Q: The target is the galactitol-specific IIB component of a PTS system from Eubacteriaceae, and the binder is a nanobody.
Target sequence: MKIMMVGGINDKKAEKLIGAIKKNIGSDTEVVNVNIFTQKPLEEEEKINPDVIVMLNKQSFSFKAPVVDGLGLIYPQMGEKKVYEELKKHL
Starting nanobody sequence: QVQLQESGGGLVQAGGSLRLSCAASGSISRIYAMTWYRQAPGKQREWVATMFSDGSTAYASSVEGRFTLSRDNAKNTVYLQMNSLKPEDTAVYYCNLLTEDDDYWGQGTQVTVSS

Here is the predicted structure of the unmutated complex.
Amino acid sequence: MKIMMVGGINDKKAEKLIGAIKKNIGSDTEVVNVNIFTQKPLEEEEKINPDVIVMLNKQSFSFKAPVVDGLGLIYPQMGEKKVYEELKKHL
Amino acid sequence: QVQLQESGGGLVQAGGSLRLSCAASGSISRIYAMTWYRQAPGKQREWVATMFSDGSTAYASSVEGRFTLSRDNAKNTVYLQMNSLKPEDTAVYYCNLLTEDDDYWGQGTQVTVSS
């Protein structure tokens, strides 16, 4: 499964989140970080062709792939476990 | 060097209002989010509300409808308007700045709500 993770963090900062996703979903999961400050998410979707998108904010984009609300990965009180449950539906 | 300065805390009676400010200064990379947390005596730090770079907001269920975020982009400042305050809102309120590179924390401002 290929995940495109969309937020406002650089790749180095994203490493911890990517590691946690792989631990919970599976080590074969590919996660690509898209930083909204330096990249255009719709253009990156076309290049990456992800199976699912994880949003790390409340911004809306007209993505073609399914979108999962990933705020629980940053703010666990919003439901971290729920994020992984939603991602597993796309395996 | 990034500095966060919270202000606006104080003592207020239940049902009252306060307005907190969090001002960010220094050499800041792009701001992804400005967040309020709170910590009551003997409790873990609790997420309260976040404003993202696009102006969108998220609130903890315990404060939704009572607390409102706003911002002044020219000053890198986020405000938390706290209405209908309850004794359980008593805590030290901390500002957190999430940037593309790093996270920063303020020193906190005390809010005390008396019954």
């Amino acid at each position: 499964m290929k995940i495109m993770m969309v937020g406002g963090i650089n790749d180095k900062k994203a490493e911890k989140l990517i590691g946690a996703i792989k631990k919970n979903i599976g080590s074969d999961t590919e996660v690509v970080n898209v930083n909204i400050f330096t990249q255009k998410p719709l253009e990156e979707e076309e290049k990456i062709n992800p199976d699912v998108i994880v949003m790390l904010n409340k911004q809306s984009f007209s993505f073609k792939a399914p979108v999962v609300d990933g705020l629980g990965l940053i703010y666990p009180q919003m439901g971290e476990k729920k994020v992984y449950e939603e991602l597993k539906k796309h395996l | 060097q990034v500095q966060l300065q919270e202000s606006g805390g104080g003592l207020v009676q239940a049902g009252g209002s306060l307005r907190l400010s969090c001002a960010a200064s220094g050499s800041i990379s792009r701001i992804y989010a400005m967040t309020w947390y709170r910590q009551a005596p003997g409790k873990q730090r609790e997420w309260v509300a976040t404003m993202f770079s696009d102006g969108s907001t998220a609130y903890a269920s315990s404060v939704e409808g009572r607390f409102t975020l706003s911002r002044d982009n020219a000053k890198n400042t986020v405000y938390l308007q706290m209405n209908s305050l309850k004794p359980e809102d008593t805590a030290v309120y901390y500002c957190n700045l999430l940037t593309e590179d790093d996270d920063y924390w303020g020193q906190g401002t005390q809010v005390t709500v008396s019954s």
What stands behind the verdicts that follow?

A: Structures and outcomes alike are computed: each verdict reflects how a prediction model sees the interface, and nothing here is a laboratory measurement.

Q: Numbering each chain sequentially, the first step is Y32T + L98Y. In the starting nanobody, Tyr32 in CDR1 lies against the target's Gly7, Gly8, Phe37, Leu56 and Asn57, and its side chain hydrogen-bonds to the backbone of Leu56 and Asn57. Leu98 in CDR3 only grazes the target's Lys13, Ile74 and Tyr75. How does the pair compare with the start?

A: By the score, the double mutant is superior, so both mutations carry forward and it becomes the parent. Thr32 gives up the broad tyrosine contact but hydrogen-bonds through its side chain to the backbone of the target's Gly8. Tyr98 now rests on the target's Ile9, Lys13 and Ile74. A larger aromatic surface at 98 may help, though the two mutations are not separated. Some contacts from Trp47, Phe52 and Ser53 are lost along the way.

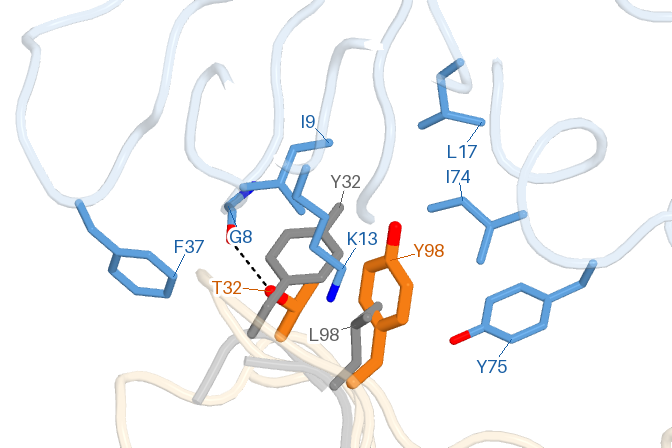
Y32T + L98Y, with the old side chains in gray, the new ones in orange and target residues including Gly8, Ile9, Lys13 and Ile74 in blue. Here and below, any dashes link polar atoms that lie close in one sampled model; only those that persist from model to model count as bonds in the text.

Q: The next step is E100Y, alone. In the parent, Glu100 in CDR3 hydrogen-bonds to the target's Asn35, touches Ile9, Asn35 and Phe37, and pairs backbone to backbone with Asn10. What does an aromatic ring do there?

A: It is inferior by the score, and the parent stays. Tyr100 keeps the backbone pairing with the target's Asn10 and lies against Asn10, Asn35 and Phe37, but the hydrogen bond to Asn35 is gone. Losing that polar partnership is a plausible reason, since contact with Phe37 survives.

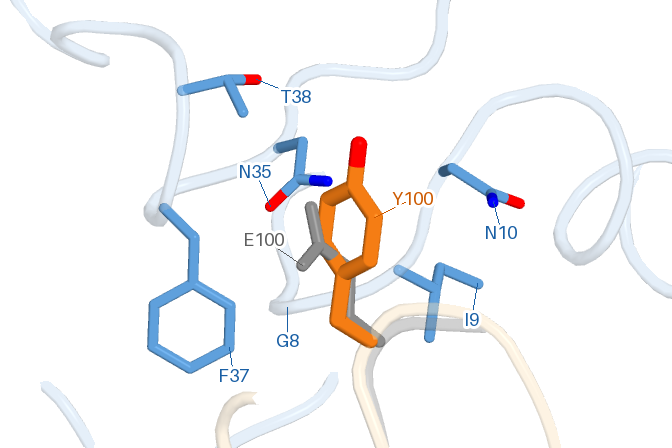
E100Y beside the target's Asn10, Asn35 and Phe37.

Q: Now three neighbours in CDR3 change together: Y98F + T99D + E100G. In the parent, Tyr98 covers the target's Ile9, Lys13 and Ile74, Thr99 hydrogen-bonds to Lys13 through its own backbone, and Glu100 holds Asn35 and Asn10 as before. Does the loop tolerate this?

A: The triple mutant is far inferior by the score, and the parent is unchanged. The model finds no dependable placement for it, so there are no new contacts to read. Glycine has no side chain with which to replace glutamate's bond to the target's Asn35, which may contribute, but the step cannot divide the blame among the three.

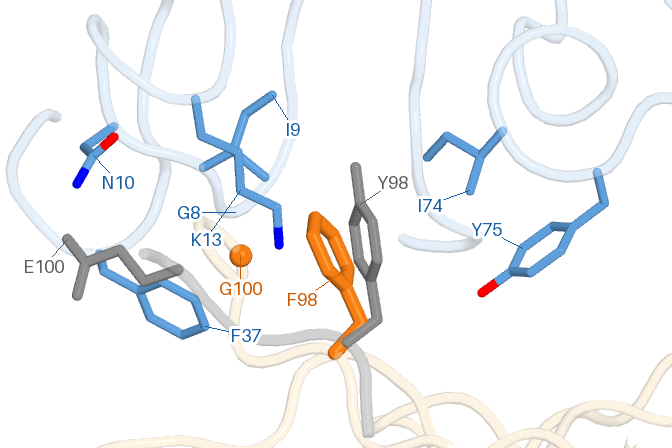
Y98F and E100G laid onto the earlier design's pose, near the target's Ile9, Asn10, Lys13 and Ile74.

Q: Another step combines S56T + E100R. Ser56 in CDR2 has only a glancing contact with the target's Lys58. Glu100 is still the residue bonded to Asn35 and Asn10 and lying against Ile9 and Phe37. What happens when its charge is reversed?

A: Again the variant is far inferior by the score, so neither mutation is kept. The predicted complex is too uncertain to give contacts for Thr56 or Arg100. Serine to threonine is a modest change, whereas glutamate to arginine swaps a negative group for a longer positive one. The latter looks the likelier source of trouble, though the pair was not split.

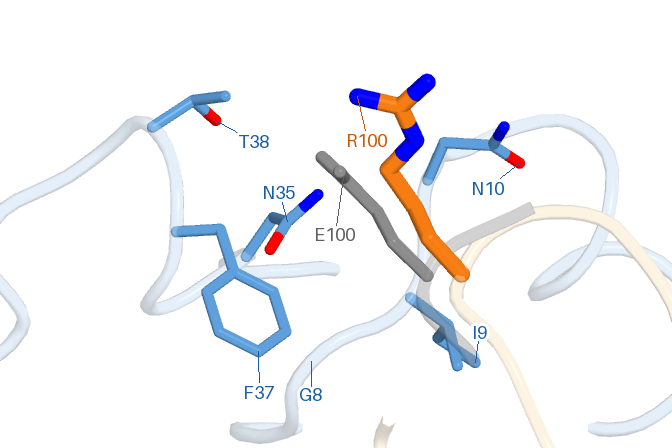
E100R near the target's Asn10, Asn35 and Phe37.

Q: S56D + T99W comes next. Ser56 still just grazes the target's Lys58, and Thr99 in CDR3 hydrogen-bonds to Lys13 through its backbone. Could a new acid near one lysine and a large ring near another work together?

A: By the score this pair is far inferior, and the parent remains as it was. No trustworthy position emerges for either new side chain. An acid near Lys58 is reasonable on charge alone, so the bulk of tryptophan in place of small Thr99 may be the harder change to fit. That is an inference, not something the step isolates.

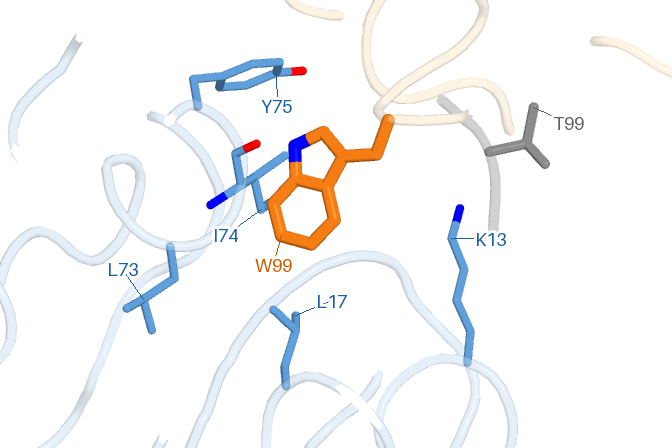
T99W laid onto the earlier design's pose, near the target's Lys13, Ile74 and Tyr75.

Q: Two arginines enter together in T35R + F52R. Thr35 in CDR1 makes marginal contact with the target's Tyr75, while Phe52 in CDR2 lies on Lys58, Leu71 and Tyr75. How does this surface take the charge?

A: Far inferior, by the score; both mutations are dropped. The prediction no longer supports a definite interface. Phe52 offers a greasy ring to the target's Leu71 and Tyr75, and a charged side chain suits such a spot poorly. Arginine at 52 would also bring positive charge towards Lys58. The contribution of Thr35 remains unknown.

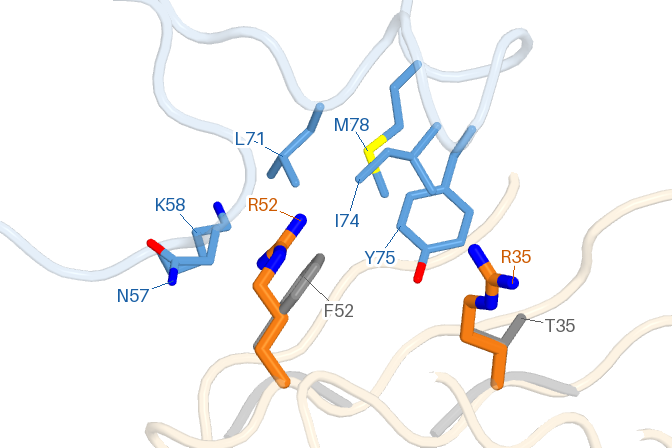
T35R and F52R laid onto the earlier design's pose, near the target's Lys58, Leu71 and Tyr75.

Q: The next mutation is Y98R, on its own. Tyr98 came in at the first step and covers the target's Ile9, Lys13 and Ile74. Arginine would bring a positive charge close to Lys13. Is that a problem?

A: By the score the arginine version is superior, and Y98R joins the parent. Arg98 keeps its contact with the target's Ile74 and does sit near Lys13 with like charge, which would ordinarily count against it. Elsewhere, Trp47 regains contact with Tyr75, the backbone of Thr57 hydrogen-bonds to Lys58, and Asp101 bonds to Asn10. These gains may offset the charge clash, but the contacts do not show why arginine itself is favoured.

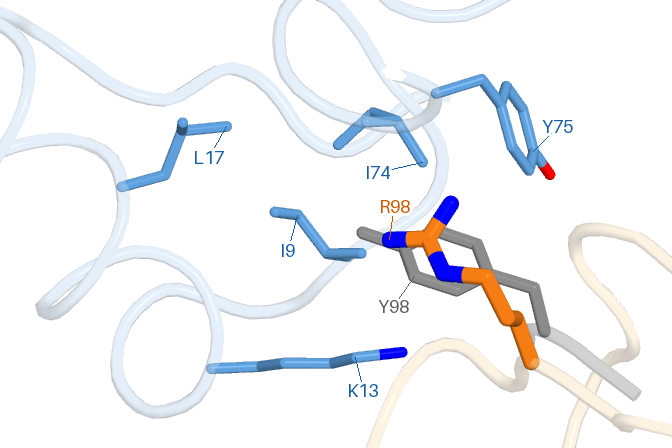
Y98R beside the target's Ile9, Lys13 and Ile74.

Q: From this new parent, the step is T50I + R98M + E100T. Thr50 in CDR2 touches the target's Tyr75, Arg98 lies on Ile74 near Lys13, and Glu100 bonds to Asn35, pairs with Asn10 and touches Phe37. Can less charge serve as well?

A: The combination is far inferior by the score, and the parent stands. Yet the contacts look respectable: Ile50 still touches the target's Tyr75, Met98 covers Lys13 and Ile74, and Thr100 bonds to Asn35 and to the backbone of Gly8 and Asn10. Contact between residue 100 and Phe37 is lost, but that seems too little to explain so large a drop. The contacts leave this result unexplained.

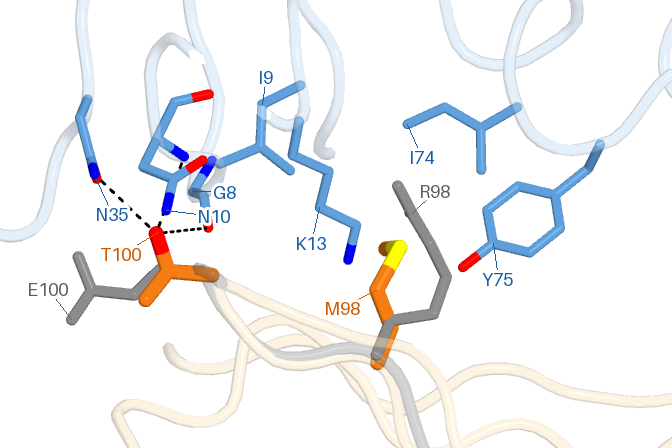
R98M and E100T near the target's Gly8, Asn10, Lys13, Asn35 and Ile74.

Q: Then R30Y + S53Y + D54P. Arg30 in CDR1 lies against the target's Phe37 and hydrogen-bonds to its backbone. In CDR2, Ser53 hardly reaches Phe37, while Asp54 rests on Gln59. What do two tyrosines and a proline change?

A: This triple mutant is superior by the score, and all three mutations enter the parent. Tyr30 keeps contact with the target's Phe37 but loses the hydrogen bond. Tyr53 now covers Ile36 and Phe37, and its backbone bonds to Asn57. Pro54 stays on Gln59, and Ser56 gains a side-chain bond to the backbone of Lys58. The added aromatic surface at 53 is a plausible benefit, though no single mutation can claim the result.

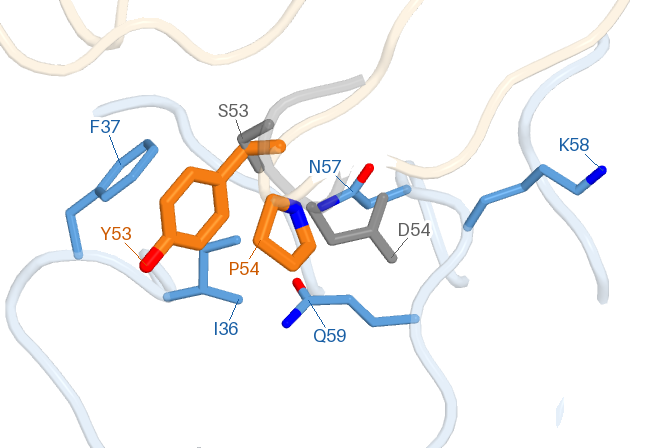
S53Y and D54P beside the target's Ile36, Phe37, Asn57 and Gln59.

Q: D103V is a single mutation in CDR3. Asp103 forms a salt bridge with the target's Lys13. What if that acid becomes a small greasy side chain?

A: It proves far inferior by the score, and Asp103 stays in the parent. The model loses confidence in the whole arrangement. Valine carries no charge and cannot answer Lys13, so the missing salt bridge is the natural suspect, here with no other mutation to confuse the reading.

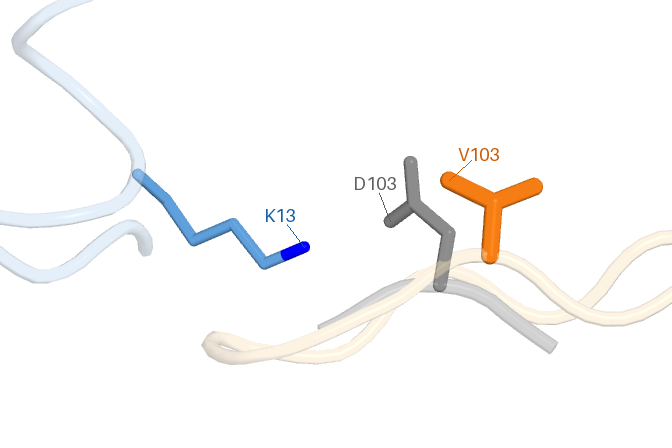
D103V beside the target's Lys13.

Q: T35V + Y53L follows. Thr35 only brushes the target's Tyr75; Tyr53 covers Ile36 and Phe37, with its backbone bonded to Asn57. Is a smaller, non-aromatic residue enough at 53?

A: By the score, the answer is far inferior, and the parent is kept. Val35 gains contact with the target's Tyr75, but Leu53 holds no lasting contact with the target. The bonds from Thr32 to the backbone of Gly8 and from Ser56 to the backbone of Lys58 also vanish. Leucine lacks tyrosine's broad ring, which may be why it fails to hold this patch.

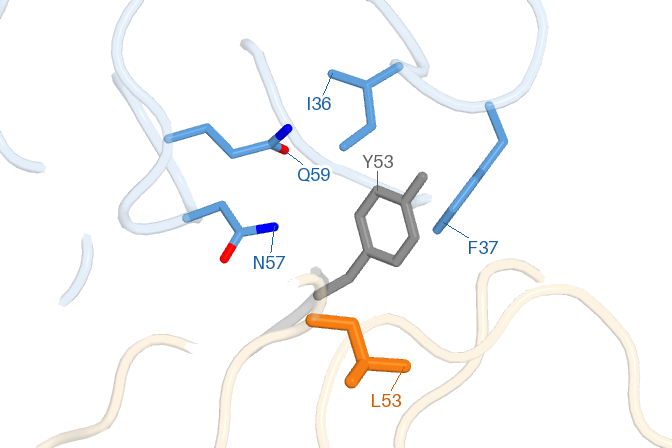
Y53L near the target's Ile36, Phe37, Asn57 and Gln59.

Q: P54Q + D103K is next. Pro54 lies on the target's Gln59, and Asp103 bridges to Lys13. One mutation swaps a rigid residue for a polar one, the other reverses a charge. How do they fare?

A: Far inferior by the score, so the parent is unchanged. Neither Gln54 nor Lys103 has a reliable predicted position. Lysine at 103 would set positive against the target's positive Lys13, a likely penalty. Whether Gln54 adds harm cannot be told from this step.

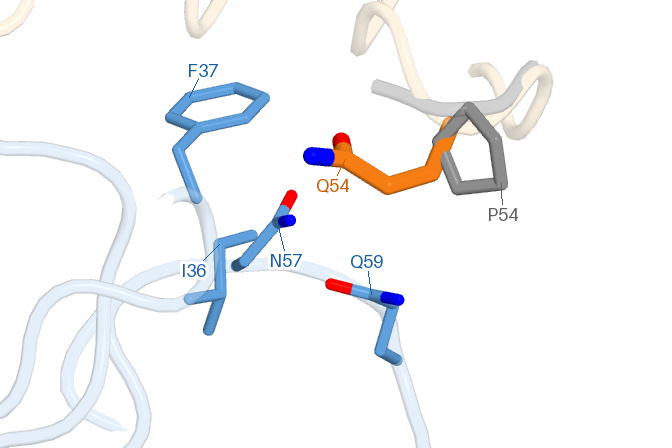
P54Q laid onto the earlier design's pose, near the target's Phe37, Asn57 and Gln59.

Q: Y30W + T32V alters CDR1 twice. Tyr30 lies on the target's Phe37, and Thr32 touches Gly8 while its side chain bonds to the Gly8 backbone. Would more greasy surface pay here?

A: The parent holds, because this pair is far inferior by the score. Trp30 keeps the contact with the target's Phe37, and Val32 touches both Gly8 and Phe37, so surface contact is not what goes missing. Valine has no hydroxyl, however, and the side-chain bond to Gly8 disappears. That loss is a reasonable explanation, with tryptophan's part unresolved.

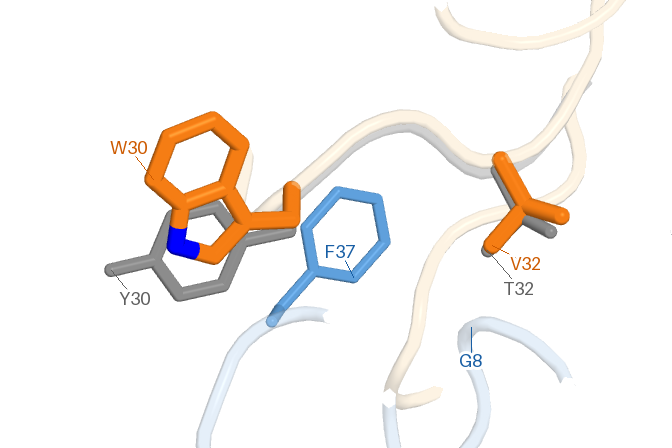
Y30W and T32V near the target's Gly8 and Phe37.

Q: Consider Y53W + D101S + D103Y. Tyr53 covers the target's Ile36 and Phe37, Asp101 comes only marginally near Asn10 and Lys13, and Asp103 forms the salt bridge to Lys13. Can larger rings make up for lost acids?

A: This trio is far inferior by the score, and none of it is retained. The model commits to no clear interface. Replacing Asp103 with tyrosine removes the charge that pairs with the target's Lys13, which probably matters. The step says little about Trp53 or Ser101 individually.

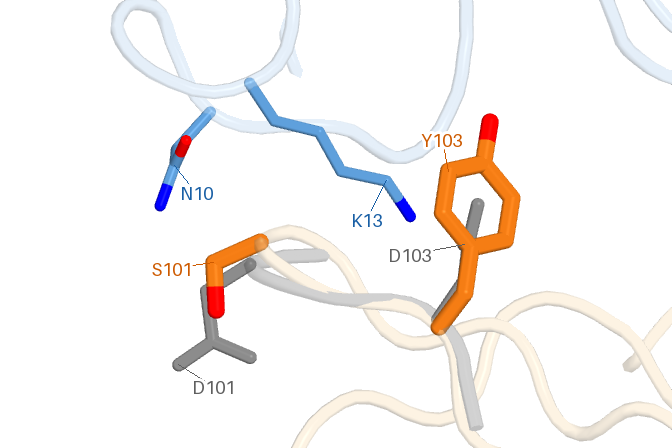
D101S and D103Y laid onto the earlier design's pose, near the target's Asn10 and Lys13.

Q: T32Y puts back the residue the starting nanobody had at 32, now in the changed surroundings. Thr32 touches the target's Gly8 and bonds through its side chain to the Gly8 backbone. Does the original tyrosine fit again?

A: Restoring it is far inferior by the score, and Thr32 remains. Tyr32 still touches the target's Gly8 but makes no hydrogen bond to it, and the bond from Ser56 to the backbone of Lys58 is lost too. Since this mutation stands alone, the preference for threonine in this parent is clear. Its smaller size may suit the spot better.

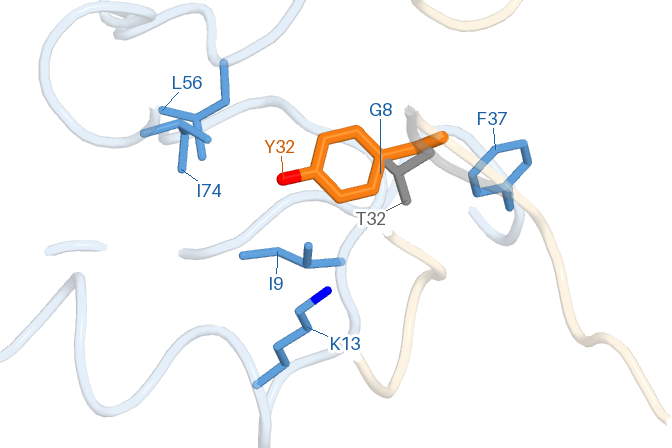
T32Y near the target's Gly8, Phe37 and Leu56.

Q: The step after that is T50V + Y53F. Thr50 barely meets the target's Tyr75. Tyr53 lies on Ile36 and Phe37, with its backbone bonded to Asn57. Phenylalanine keeps the ring and drops only the hydroxyl. Is the ring sufficient?

A: The double mutant is inferior by the score, though not by the widest margin, and the parent is retained. Val50 and Thr35 both gain contact with the target's Tyr75, but Phe53 keeps no stable contact, and Ser56 loses its bond to the Lys58 backbone. Tyrosine's polar hydroxyl may help keep residue 53 in place, although the contacts do not show how.

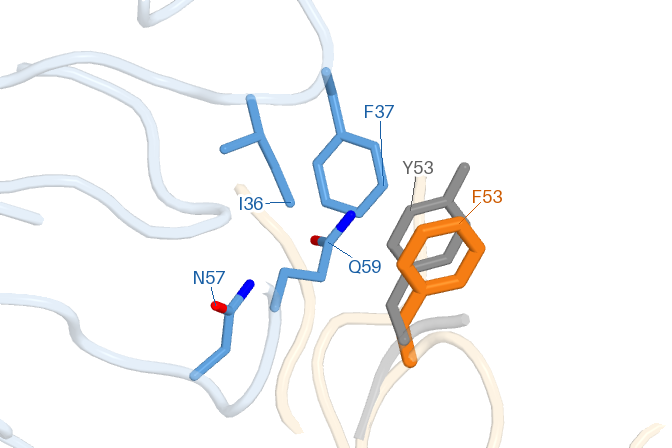
Y53F near the target's Ile36, Phe37, Asn57 and Gln59.

Q: Which design is the best overall, and how does it compare with the start?

A: It is the parent set by R30Y + S53Y + D54P, which also carries Y32T and, at 98, arginine in place of the original leucine. By the score it is far superior to the starting nanobody, and its predicted interface is confident.
Final nanobody sequence: QVQLQESGGGLVQAGGSLRLSCAASGSISYITAMTWYRQAPGKQREWVATMFYPGSTAYASSVEGRFTLSRDNAKNTVYLQMNSLKPEDTAVYYCNLRTEDDDYWGQGTQVTVSS

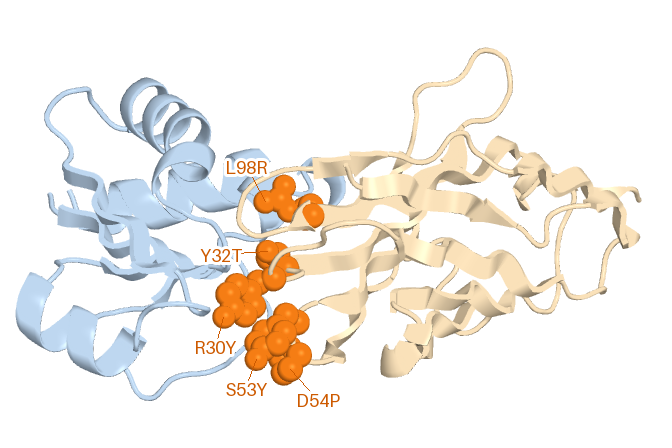
The whole final complex, with the target in pale blue, the nanobody in pale orange and the side chains that differ from the start as orange spheres.

Q: What does this target want from a binder?

A: The predictions favor an acid at 103 facing the target's Lys13: valine alone is far inferior there, and lysine and tyrosine fail in combinations. They favor glutamate at 100, bonded to Asn35. Tyrosine alone is inferior, and glycine, arginine and threonine fail alongside other mutations, the last despite keeping that bond.

At 32, a small side chain with a hydroxyl suits the backbone of Gly8; tyrosine alone is far inferior, and valine fails beside Y30W. At 53, tyrosine is the choice over Ile36 and Phe37, since leucine and phenylalanine both lose that contact, though each was tried with a partner. Phe52 appears to serve the greasy patch at Leu71 and Tyr75, where arginine was tried only together with T35R.

Position 98 calls for caution. Arginine is superior to tyrosine in a direct comparison despite the nearby Lys13, so a simple charge rule does not cover it. Tyr30 against Phe37 and Pro54 against Gln59 belong to the best design, but their separate value is untested. Above all, avoid removing the acid at 103, and do not assume that more greasy contact makes up for a lost polar partner.